The target is the bacterial large ribosomal subunit protein uL18.

Target sequence: MIDVISHKNKQYTKRRLRSKKHLKSSAERPRLIVTKTNKYIYAQVIDDSNHTVICSISSVSKEMADKKLGKDIESAKVLGTAIAKKLKSKKIDKVVFDRNGYQYHGKIKALADSCREGGIQF

Starting minibinder, 93 residues: HHHELSEEERRRLFRRLFREVERRLAEARRELREVRRRKAGKGGGYLARIRDMLQEQINEFRRKVRRGRLSIDELYNFINRLETIGEIIREAQ

Co-folded model of the target and the binder:
Amino acid sequence: MIDVISHKNKQYTKRRLRSKKHLKSSAERPRLIVTKTNKYIYAQVIDDSNHTVICSISSVSKEMADKKLGKDIESAKVLGTAIAKKLKSKKIDKVVFDRNGYQYHGKIKALADSCREGGIQF
Amino acid sequence: HHHELSEEERRRLFRRLFREVERRLAEARRELREVRRRKAGKGGGYLARIRDMLQEQINEFRRKVRRGRLSIDELYNFINRLETIGEIIREAQ
């Protein structure tokens, strides 16, 4: 096993990420968080182990532009289906669903239910 | 303890993330202004929705700064949202 300085630095960084048990668990079960604004909804899937966005969708995303989504229940359902599809394409079957902070609306549940119907477990 | 940052490490991380949020906000504003200029006002409703989305993040960040209630976790949340908004702006070009 031969380590040159540049190889060692790259392998060391990769090994540190892999050796953290929470990193593997977080990567296998990332956090699905929903953010509502006055006019728009975001759904983001976040790997908390490295603080990155794995995938996301919003009512304003280009792939949703011709659907003219807002912040109603039906828009939340469309976004839930879309984020599930993105998760499946990345081979992610399980998430931890993050609560909405301040607001208590059925939109969060509608998004979550549609995501589950798309085959995502949480 | 092993899973806790030292006080100095936490302060350095906070400052780095705070500056990162500021940089991303400024970059997104600049990029969106350029897209709107190139389109000469065309794409009106779509670009206005992106502007509103970005403006809401600016307002929320300023409010949290004013209240003195930013945490490292909240800074990561802003960075993540701005990453998504940045992608949307770049797709609108």
């Amino acid at each position: 096993m031969i380590d040159v300085i540049s190889h060692k630095n790259k392998q060391y960084t990769k090994r540190r990420l892999r050796s953290k048990k929470h990193l593997k668990s977080s990567a296998e079960r990332p956090r699905l968080i929903v953010t509502k604004t006055n006019k728009y909804i975001y759904a983001q899937v976040i790997d908390d182990s490295n603080h990155t966005v794995i995938c996301s969708i919003s009512s304003v995303s280009k792939e949703m532009a011709d659907k003219k989504l807002g912040k109603d229940i039906e828009s939340a359902k469309v976004l839930g289906t879309a984020i599930a599809k993105k998760l499946k394409s990345k081979k992610i079957d399980k998430v931890v669903f993050d609560r909405n902070g301040y607001q208590y609306h059925g939109k969060i549940k509608a998004l979550a239910d549609s995501c589950r119907e798309g085959g995502i477990q949480f | 303890h092993h899973h806790e940052l030292s006080e100095e490490e936490r302060r350095r991380l906070f400052r780095r993330l705070f500056r990162e949020v500021e940089r991303r906000l400024a970059e997104a504003r600049r990029e969106l202004r350029e897209v709107r200029r190139r389109k000469a006002g065309k794409g009106g409703g779509y670009l206005a929705r992106i502007r509103d989305m970005l403006q809401e993040q600016i307002n929320e960040f300023r409010r949290k700064v004013r209240r003195g209630r930013l945490s490292i976790d909240e800074l990561y949340n802003f960075i993540n949202r701005l990453e998504t908004i940045g992608e949307i702006i770049r797709e609108a070009q």

All structures here are computed, and every effect comes from comparing how predicted interfaces score, not from measurement.

The starting binder serves as the reference for R49Y+Y76H+I88T. Binder R49, in helix 2, lies against target V60 and hydrogen-bonds to the backbone of target L69, while Y76 and I88, in helix 3, touch target H51 and S61 respectively. The mutant scores far below the reference and cannot be placed on the target with confidence. Tyrosine may be unable to reproduce the arginine's backbone bond, and threonine offers less nonpolar surface than isoleucine, but any of the three mutations could be responsible.

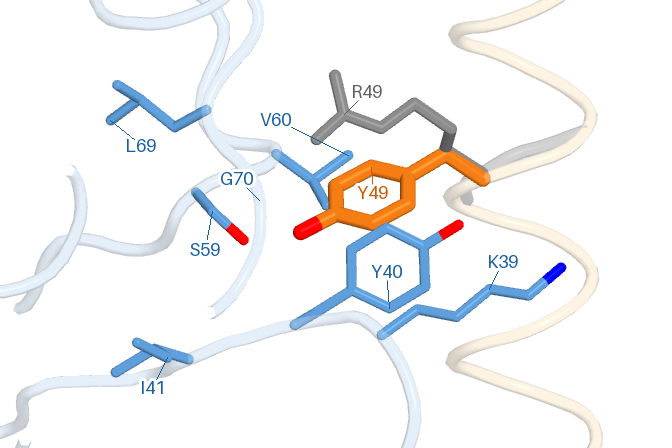
R49Y near target V60 and L69, overlaid on the reference pose, with the old side chain gray, the new one orange and target residues blue. These views use one predicted model apiece and draw its polar contacts as dashes; some don't hold up in repeat predictions, and the text doesn't count them.

E56R+I88V changes the helix 2 glutamate that hydrogen-bonds to target T37, along with the isoleucine resting on target S61. Predicted affinity decreases sharply, and no reliable pose emerges. Arginine cannot accept a hydrogen bond as a carboxylate does, and it would put a positive charge near target K39. That is a plausible cause, though the shorter valine may contribute.

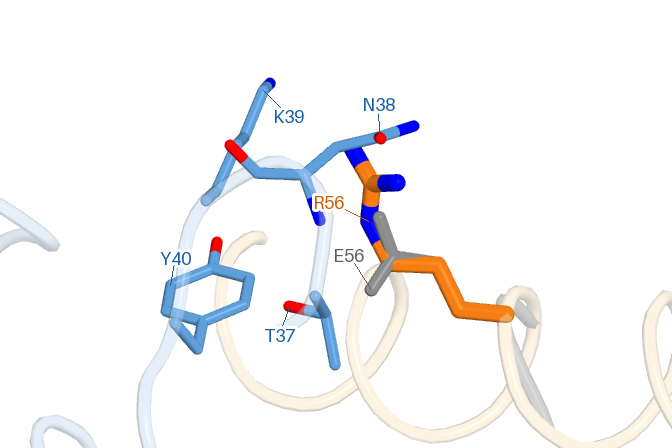
E56R overlaid on the reference pose, beside target T37, N38, K39 and Y40.

In M53Y+E56D, both mutations fall in helix 2. Binder M53 sits among target Y40, Y42 and V60, one turn from E56 and its bond to target T37. The predicted effect is negative. The pose is too uncertain to read contacts from, but a rigid tyrosine might fit poorly where methionine can bend, and aspartate keeps the charge while perhaps falling short of its partner.

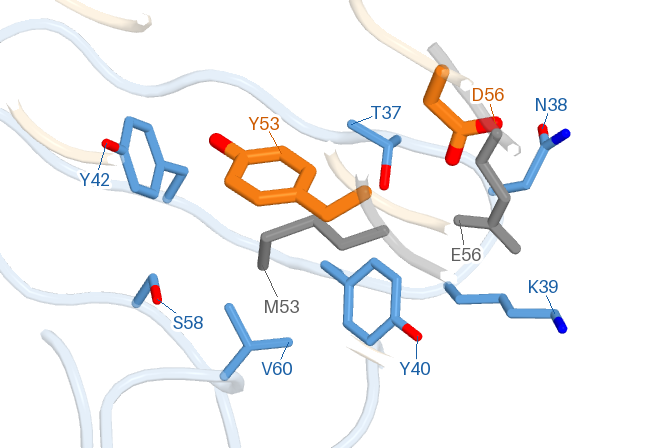
M53Y+E56D with target T37, Y40, Y42 and V60.

Y46F+I50V+E87D trims three side chains. In helix 2, Y46 contacts target V60 and A65, and I50 grazes target V60; in helix 3, E87 just reaches target S56. This combination is predicted to impair binding. F46 keeps target V60 but loses A65, V50 remains marginal, and D87 has no lasting contact. Small losses of reach may be adding up, even though each substitution is conservative.

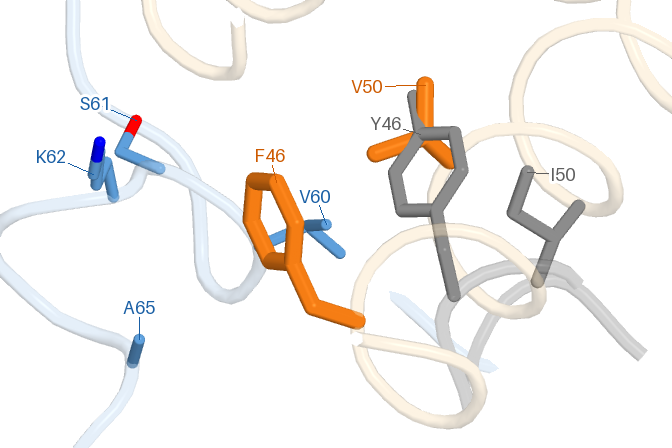
Y46F and I50V beside target V60, S61, K62 and A65.

Next is E56L+Y76F+E91D. Binder E56 bonds to target T37, Y76 leans on target H51, and E91, near the end of helix 3, meets target K62 through packing and a backbone hydrogen bond. The result scores far below the reference, with no dependable binding geometry. Leucine has no polar group to offer target T37, which makes it a reasonable suspect, although the other two mutations cannot be cleared here.

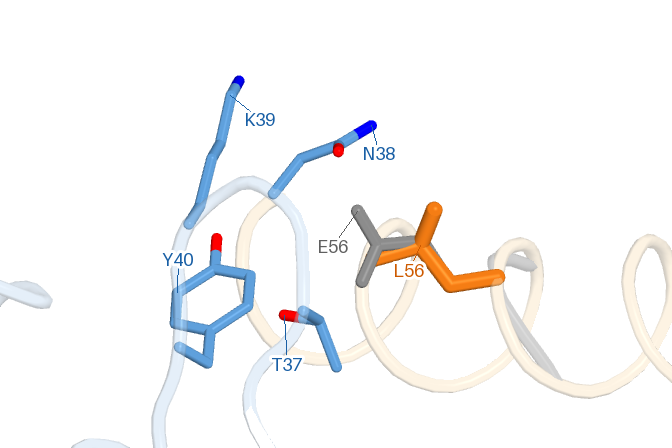
E56L superimposed on the reference pose, with target T37 through Y40.

R49M+M53L+E56I alters a stripe along helix 2 that bonds to target L69 and T37 and covers target Y40, Y42 and V60. The predicted effect is strongly negative. Again the binder finds no convincing placement. Both hydrogen-bonding side chains have become nonpolar, so a likely reading is that extra hydrophobic surface cannot replace the polar contacts that orient this helix.

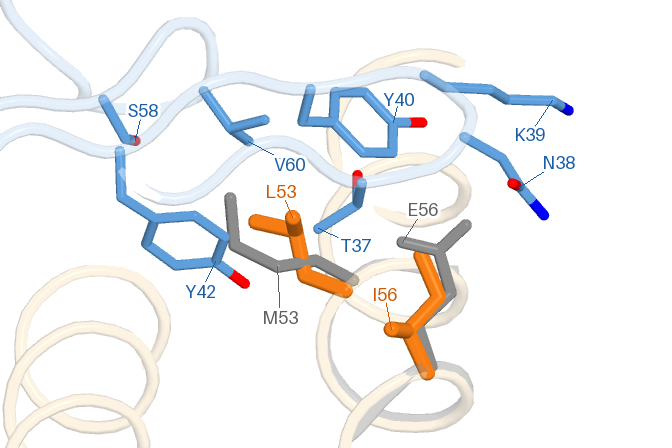
E56I and M53L overlaid on the reference pose, near target T37, Y40, Y42 and V60.

N80Y+E83Q sits in the middle of helix 3. Binder N80 makes a backbone hydrogen bond with target Q44 and touches target I46 and V53, whereas E83 has no consistent partner. Predicted affinity increases, and this mutant becomes the reference. Y80 retains the asparagine's contacts and adds both packing and a hydrogen bond with target H51, while Q83 settles against target V53. The aromatic ring probably covers this partly nonpolar strand surface more fully, with a hydroxyl suited to the histidine. Both residues gain contacts, so the credit cannot be assigned to one.

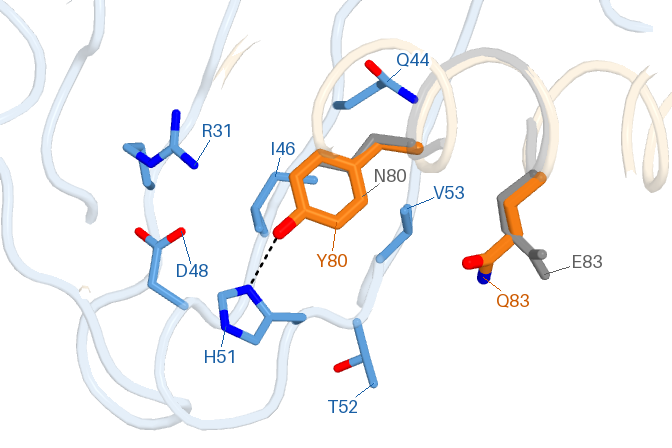
N80Y+E83Q with target Q44, I46, H51 and V53, the old binder overlaid on the new pose.

On that background, F18L+Y76F changes a helix 1 residue with no regular target contact and removes the hydroxyl from the ring touching target H51. Predicted binding is essentially unchanged, so the reference stays. The binder shifts, with F76 still against target H51 and now also target N9. The hydroxyl at binder position 76 therefore looks dispensable.

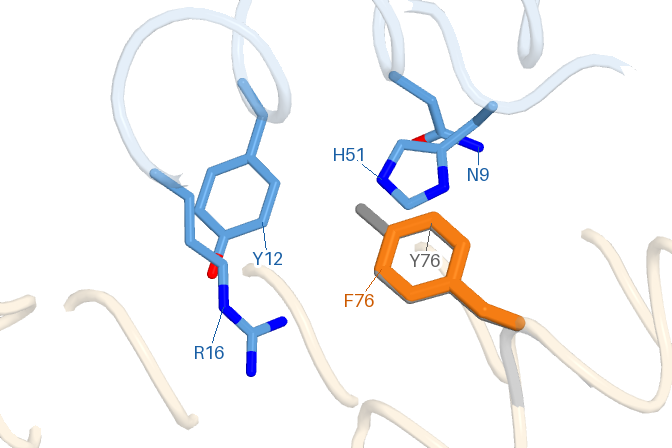
Y76F near target N9 and H51, the old binder overlaid on the new pose.

E56R+Y76E touches both interface helices. In the current reference, E56 lies against target T37 and hydrogen-bonds to it and to the backbone of target K39, while Y76 contacts target H51. The pair is predicted to impair binding severely. In a shifted pose, R56 still touches target T37 but makes neither bond, E76 hardly reaches target H51, and binder Y80 loses its hydrogen bond to that histidine. Weakening two separate patches at once may explain the size of the drop.

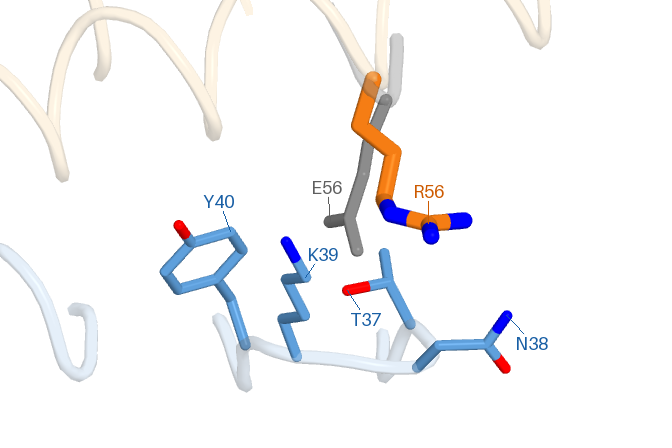
E56R beside target T37, N38, K39 and Y40.

I50M+V65I+R81Y involves one substantial contact, that of helix 3 residue R81 with target T35 and Y42. In helix 2, I50 only brushes target V60 and V65 has no stable partner. This mutant scores below the reference. The helix 2 positions gain nothing, Y81 keeps target Y42 but loses T35, and binder T84 loses its hydrogen bond to target S56. A bulky ring may disturb how helix 3 seats on the strands, though its effect is not isolated.

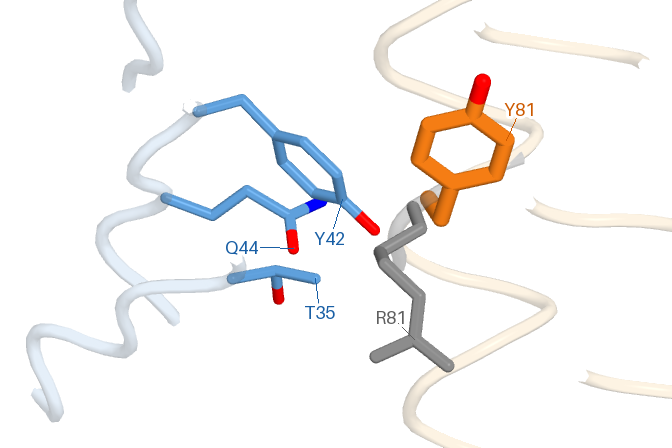
R81Y with target T35, Y42 and Q44.

E22L+R69I replaces two charged residues, one in helix 1 and one in a loop, neither in sustained contact with the target. The predicted effect is neutral, and the mutations are not kept. The pose moves, but neither new side chain engages the target, so the added hydrophobic surface apparently goes unused.

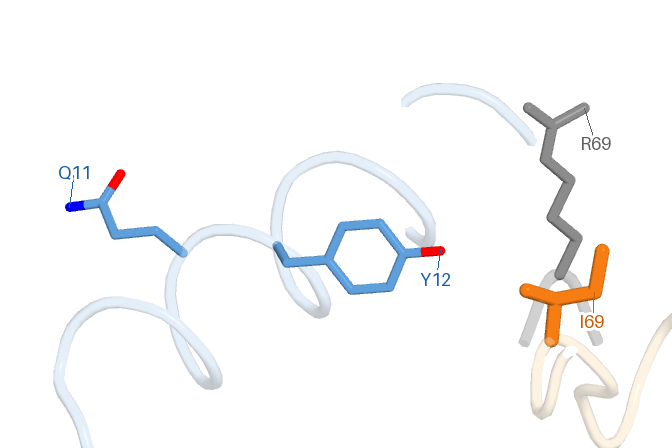
R69I with target Q11 and Y12.

E56M+N77I swaps the glutamate bonded to target T37 and the K39 backbone, plus a helix 3 asparagine that skims target I33. Predicted affinity decreases. M56 lies against target T37, K39 and Y40 without those hydrogen bonds, and I77 only grazes target R16. Broader packing seems a poor trade for a carboxylate at this polar loop, in line with the other mutants that replace binder E56.

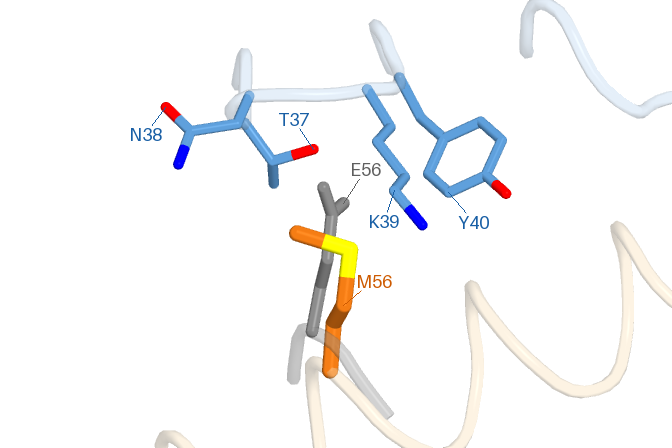
E56M against target T37, N38, K39 and Y40.

In R15Y+V65H+E91K, the first two positions, in helices 1 and 2, make no persistent target contact, while E91 has its packing and backbone bond with target K62. The mutant scores level with the reference, which is retained. K91 preserves both interactions in a shifted pose, despite approaching the like charge of target K86. A backbone bond and an aliphatic stem are available to either residue, which may be why the charge reversal is tolerated.

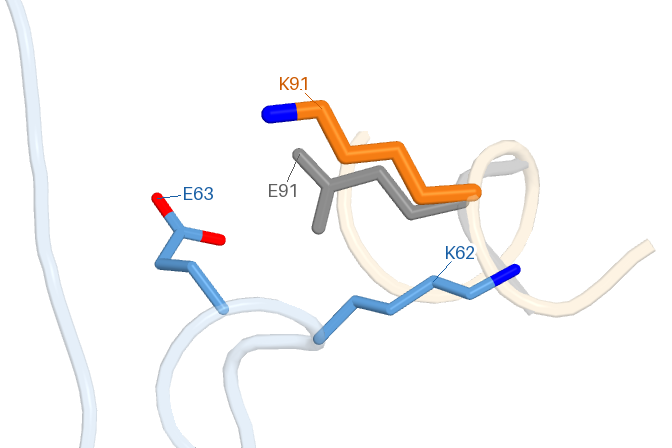
E91K beside target K62 and E63, the old binder overlaid on the new pose.

R11K+D73A+N77D combines a noncontacting helix 1 position with two in helix 3, where D73 and N77 lightly touch target L17 and I33 respectively. Predicted affinity hardly moves, and nothing is carried forward. K11 and A73 have no regular partners, and D77 still skims target I33. Such glancing contacts probably contribute little.

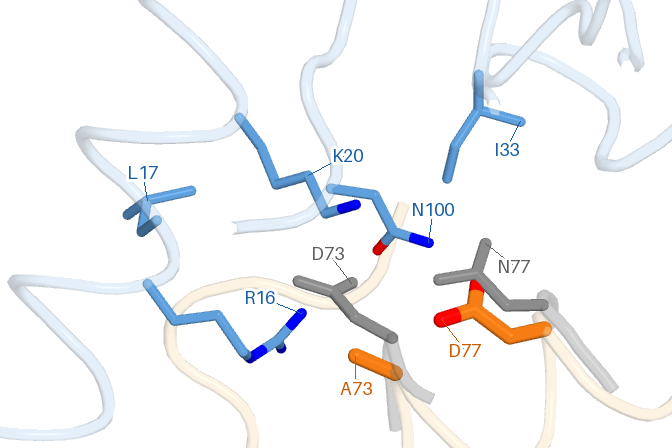
N77D and D73A with target R16, L17, K20 and I33.

M53L+Q57I+R81K surrounds target Y42, which all three old residues reach. M53 also contacts target Y40 and V60, R81 also contacts target T35, and helix 2 residue Q57 touches target T37 and Y42 only faintly. The trio is predicted to improve binding and becomes the new reference. As the pose adjusts, L53 holds both target tyrosines, K81 rests on target Y42 and I57 brushes it, while binder Y46 leaves target V60. The contacts, mostly losses, do not explain the gain, though these side chains may fit the aromatic patch more comfortably. K81 gives up target T35 just as Y81 did, so that loss alone is unlikely to explain the earlier decline. Likewise, M53L now looks an unlikely culprit in R49M+M53L+E56I.

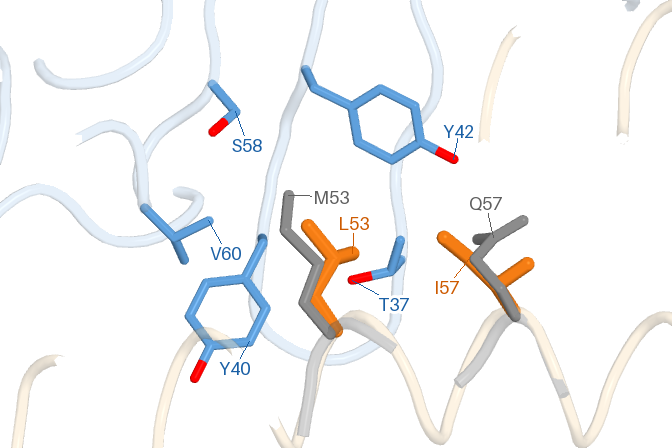
M53L and Q57I near target T37, Y40, Y42 and V60.

E4H+L82A changes a residue in the binder's N-terminal loop and another in helix 3, neither with a steady partner on the target. It scores above the reference and takes its place. Neither H4 nor A82 makes a lasting contact, and in the altered pose binder Y46 loses a hydrogen bond to the backbone of target K62. The contacts offer no explanation; an indirect effect on helix packing or overall charge is possible.

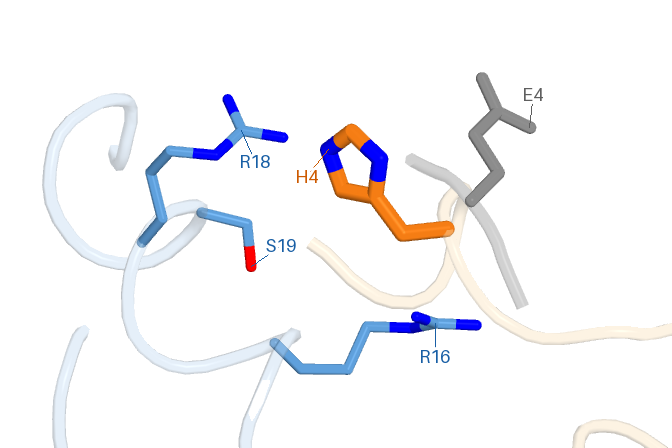
E4H with target R16, R18 and S19, the old binder overlaid on the new pose.

R23Y+Q83M+I88L follows. Binder R23, in helix 1, has no regular contact, Q83 lies on target V53 and hydrogen-bonds to its backbone, and I88 now rests on target V60. Here the predicted effect is negative. Y23 stays unengaged, M83 keeps the packing but cannot make the bond, and L88 moves to target S61. The binder shifts too: E56 gains contact with target N38 and N77 bonds to target R31, but Y46, T84 and E91 lose their packing against target A65, S56 and K62 respectively. Either the missing amide at 83 or the different branching at 88 could drive this exchange.

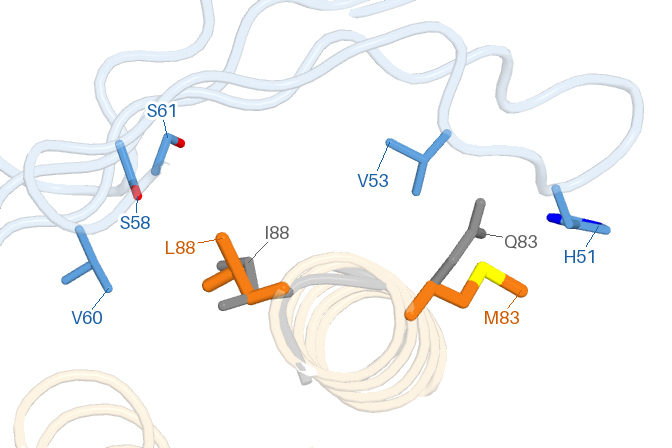
Q83M and I88L near target V53, V60 and S61, the old binder overlaid on the new pose.

E27R+N77Q reverses a helix 1 charge that has no stable target partner and lengthens the asparagine that now just reaches target R31. There is no appreciable change in predicted binding, and the reference stands. The pose shifts, with R27 still unengaged and Q77 grazing target I33, again suggesting that binder position 77 is peripheral.

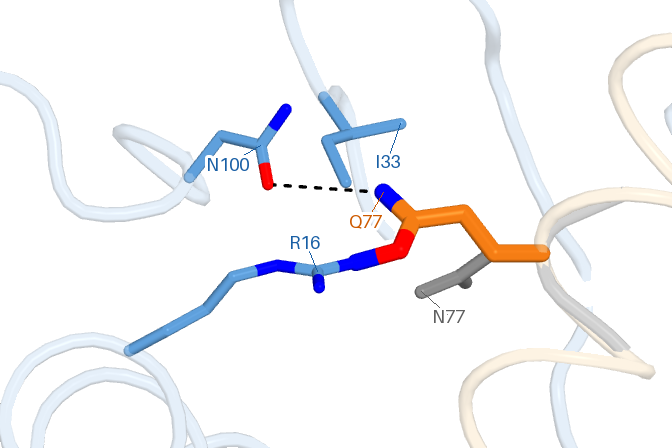
N77Q with target R16, I33 and N100, the old binder overlaid on the new pose.

The best design overall is thus E4H+M53L+Q57I+N80Y+R81K+L82A+E83Q, which scores far above the starting binder and has a confidently predicted interface.

Final sequence: HHHHLSEEERRRLFRRLFREVERRLAEARRELREVRRRKAGKGGGYLARIRDLLQEIINEFRRKVRRGRLSIDELYNFIYKAQTIGEIIREAQ

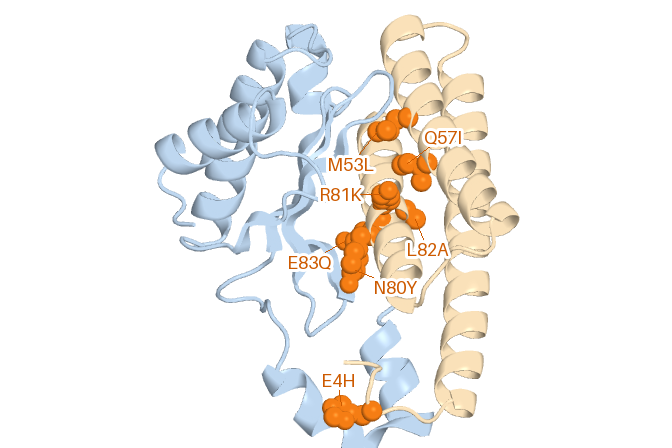
The final complex, with the target pale blue, the binder pale orange and side chains that differ from the start as orange spheres.

For this target, the predictions favor two helices that combine nonpolar packing with well-placed hydrogen bonds. On binder helix 3, they favor tyrosine at 80, covering target I46, H51, T52 and V53 and bonding to H51, together with glutamine at 83 to bond to the target V53 backbone. Binder T84 supplies a hydrogen bond to target Q44, and I88 meets target V60. Either tyrosine or phenylalanine serves at binder position 76 against target H51, and position 91 tolerates either charge beside target K62.

On helix 2, the most consistent preference is glutamate at 56, bonding to target T37 and the adjoining loop backbone. Every mutant with arginine, aspartate or a hydrophobic residue there scores lower, although each also carries other mutations. Binder D52, never varied, forms a salt bridge with target K39. Leucine at 53, accompanied by I57 and helix 3 residue K81, suits the patch formed by target Y40 and Y42, while binder Y46, R49 and I50 cover the region of target V60, K62 and A65.

The predictions argue against trading hydrogen-bonding side chains at binder positions 49, 56 and 83 for hydrophobic ones. Tyrosine at 53 or 81 and replacements for I88 also appear only in lower-scoring combinations. Mutations away from the interface are mostly neutral, but E4H+L82A shows that they can raise predicted affinity without making a contact of their own.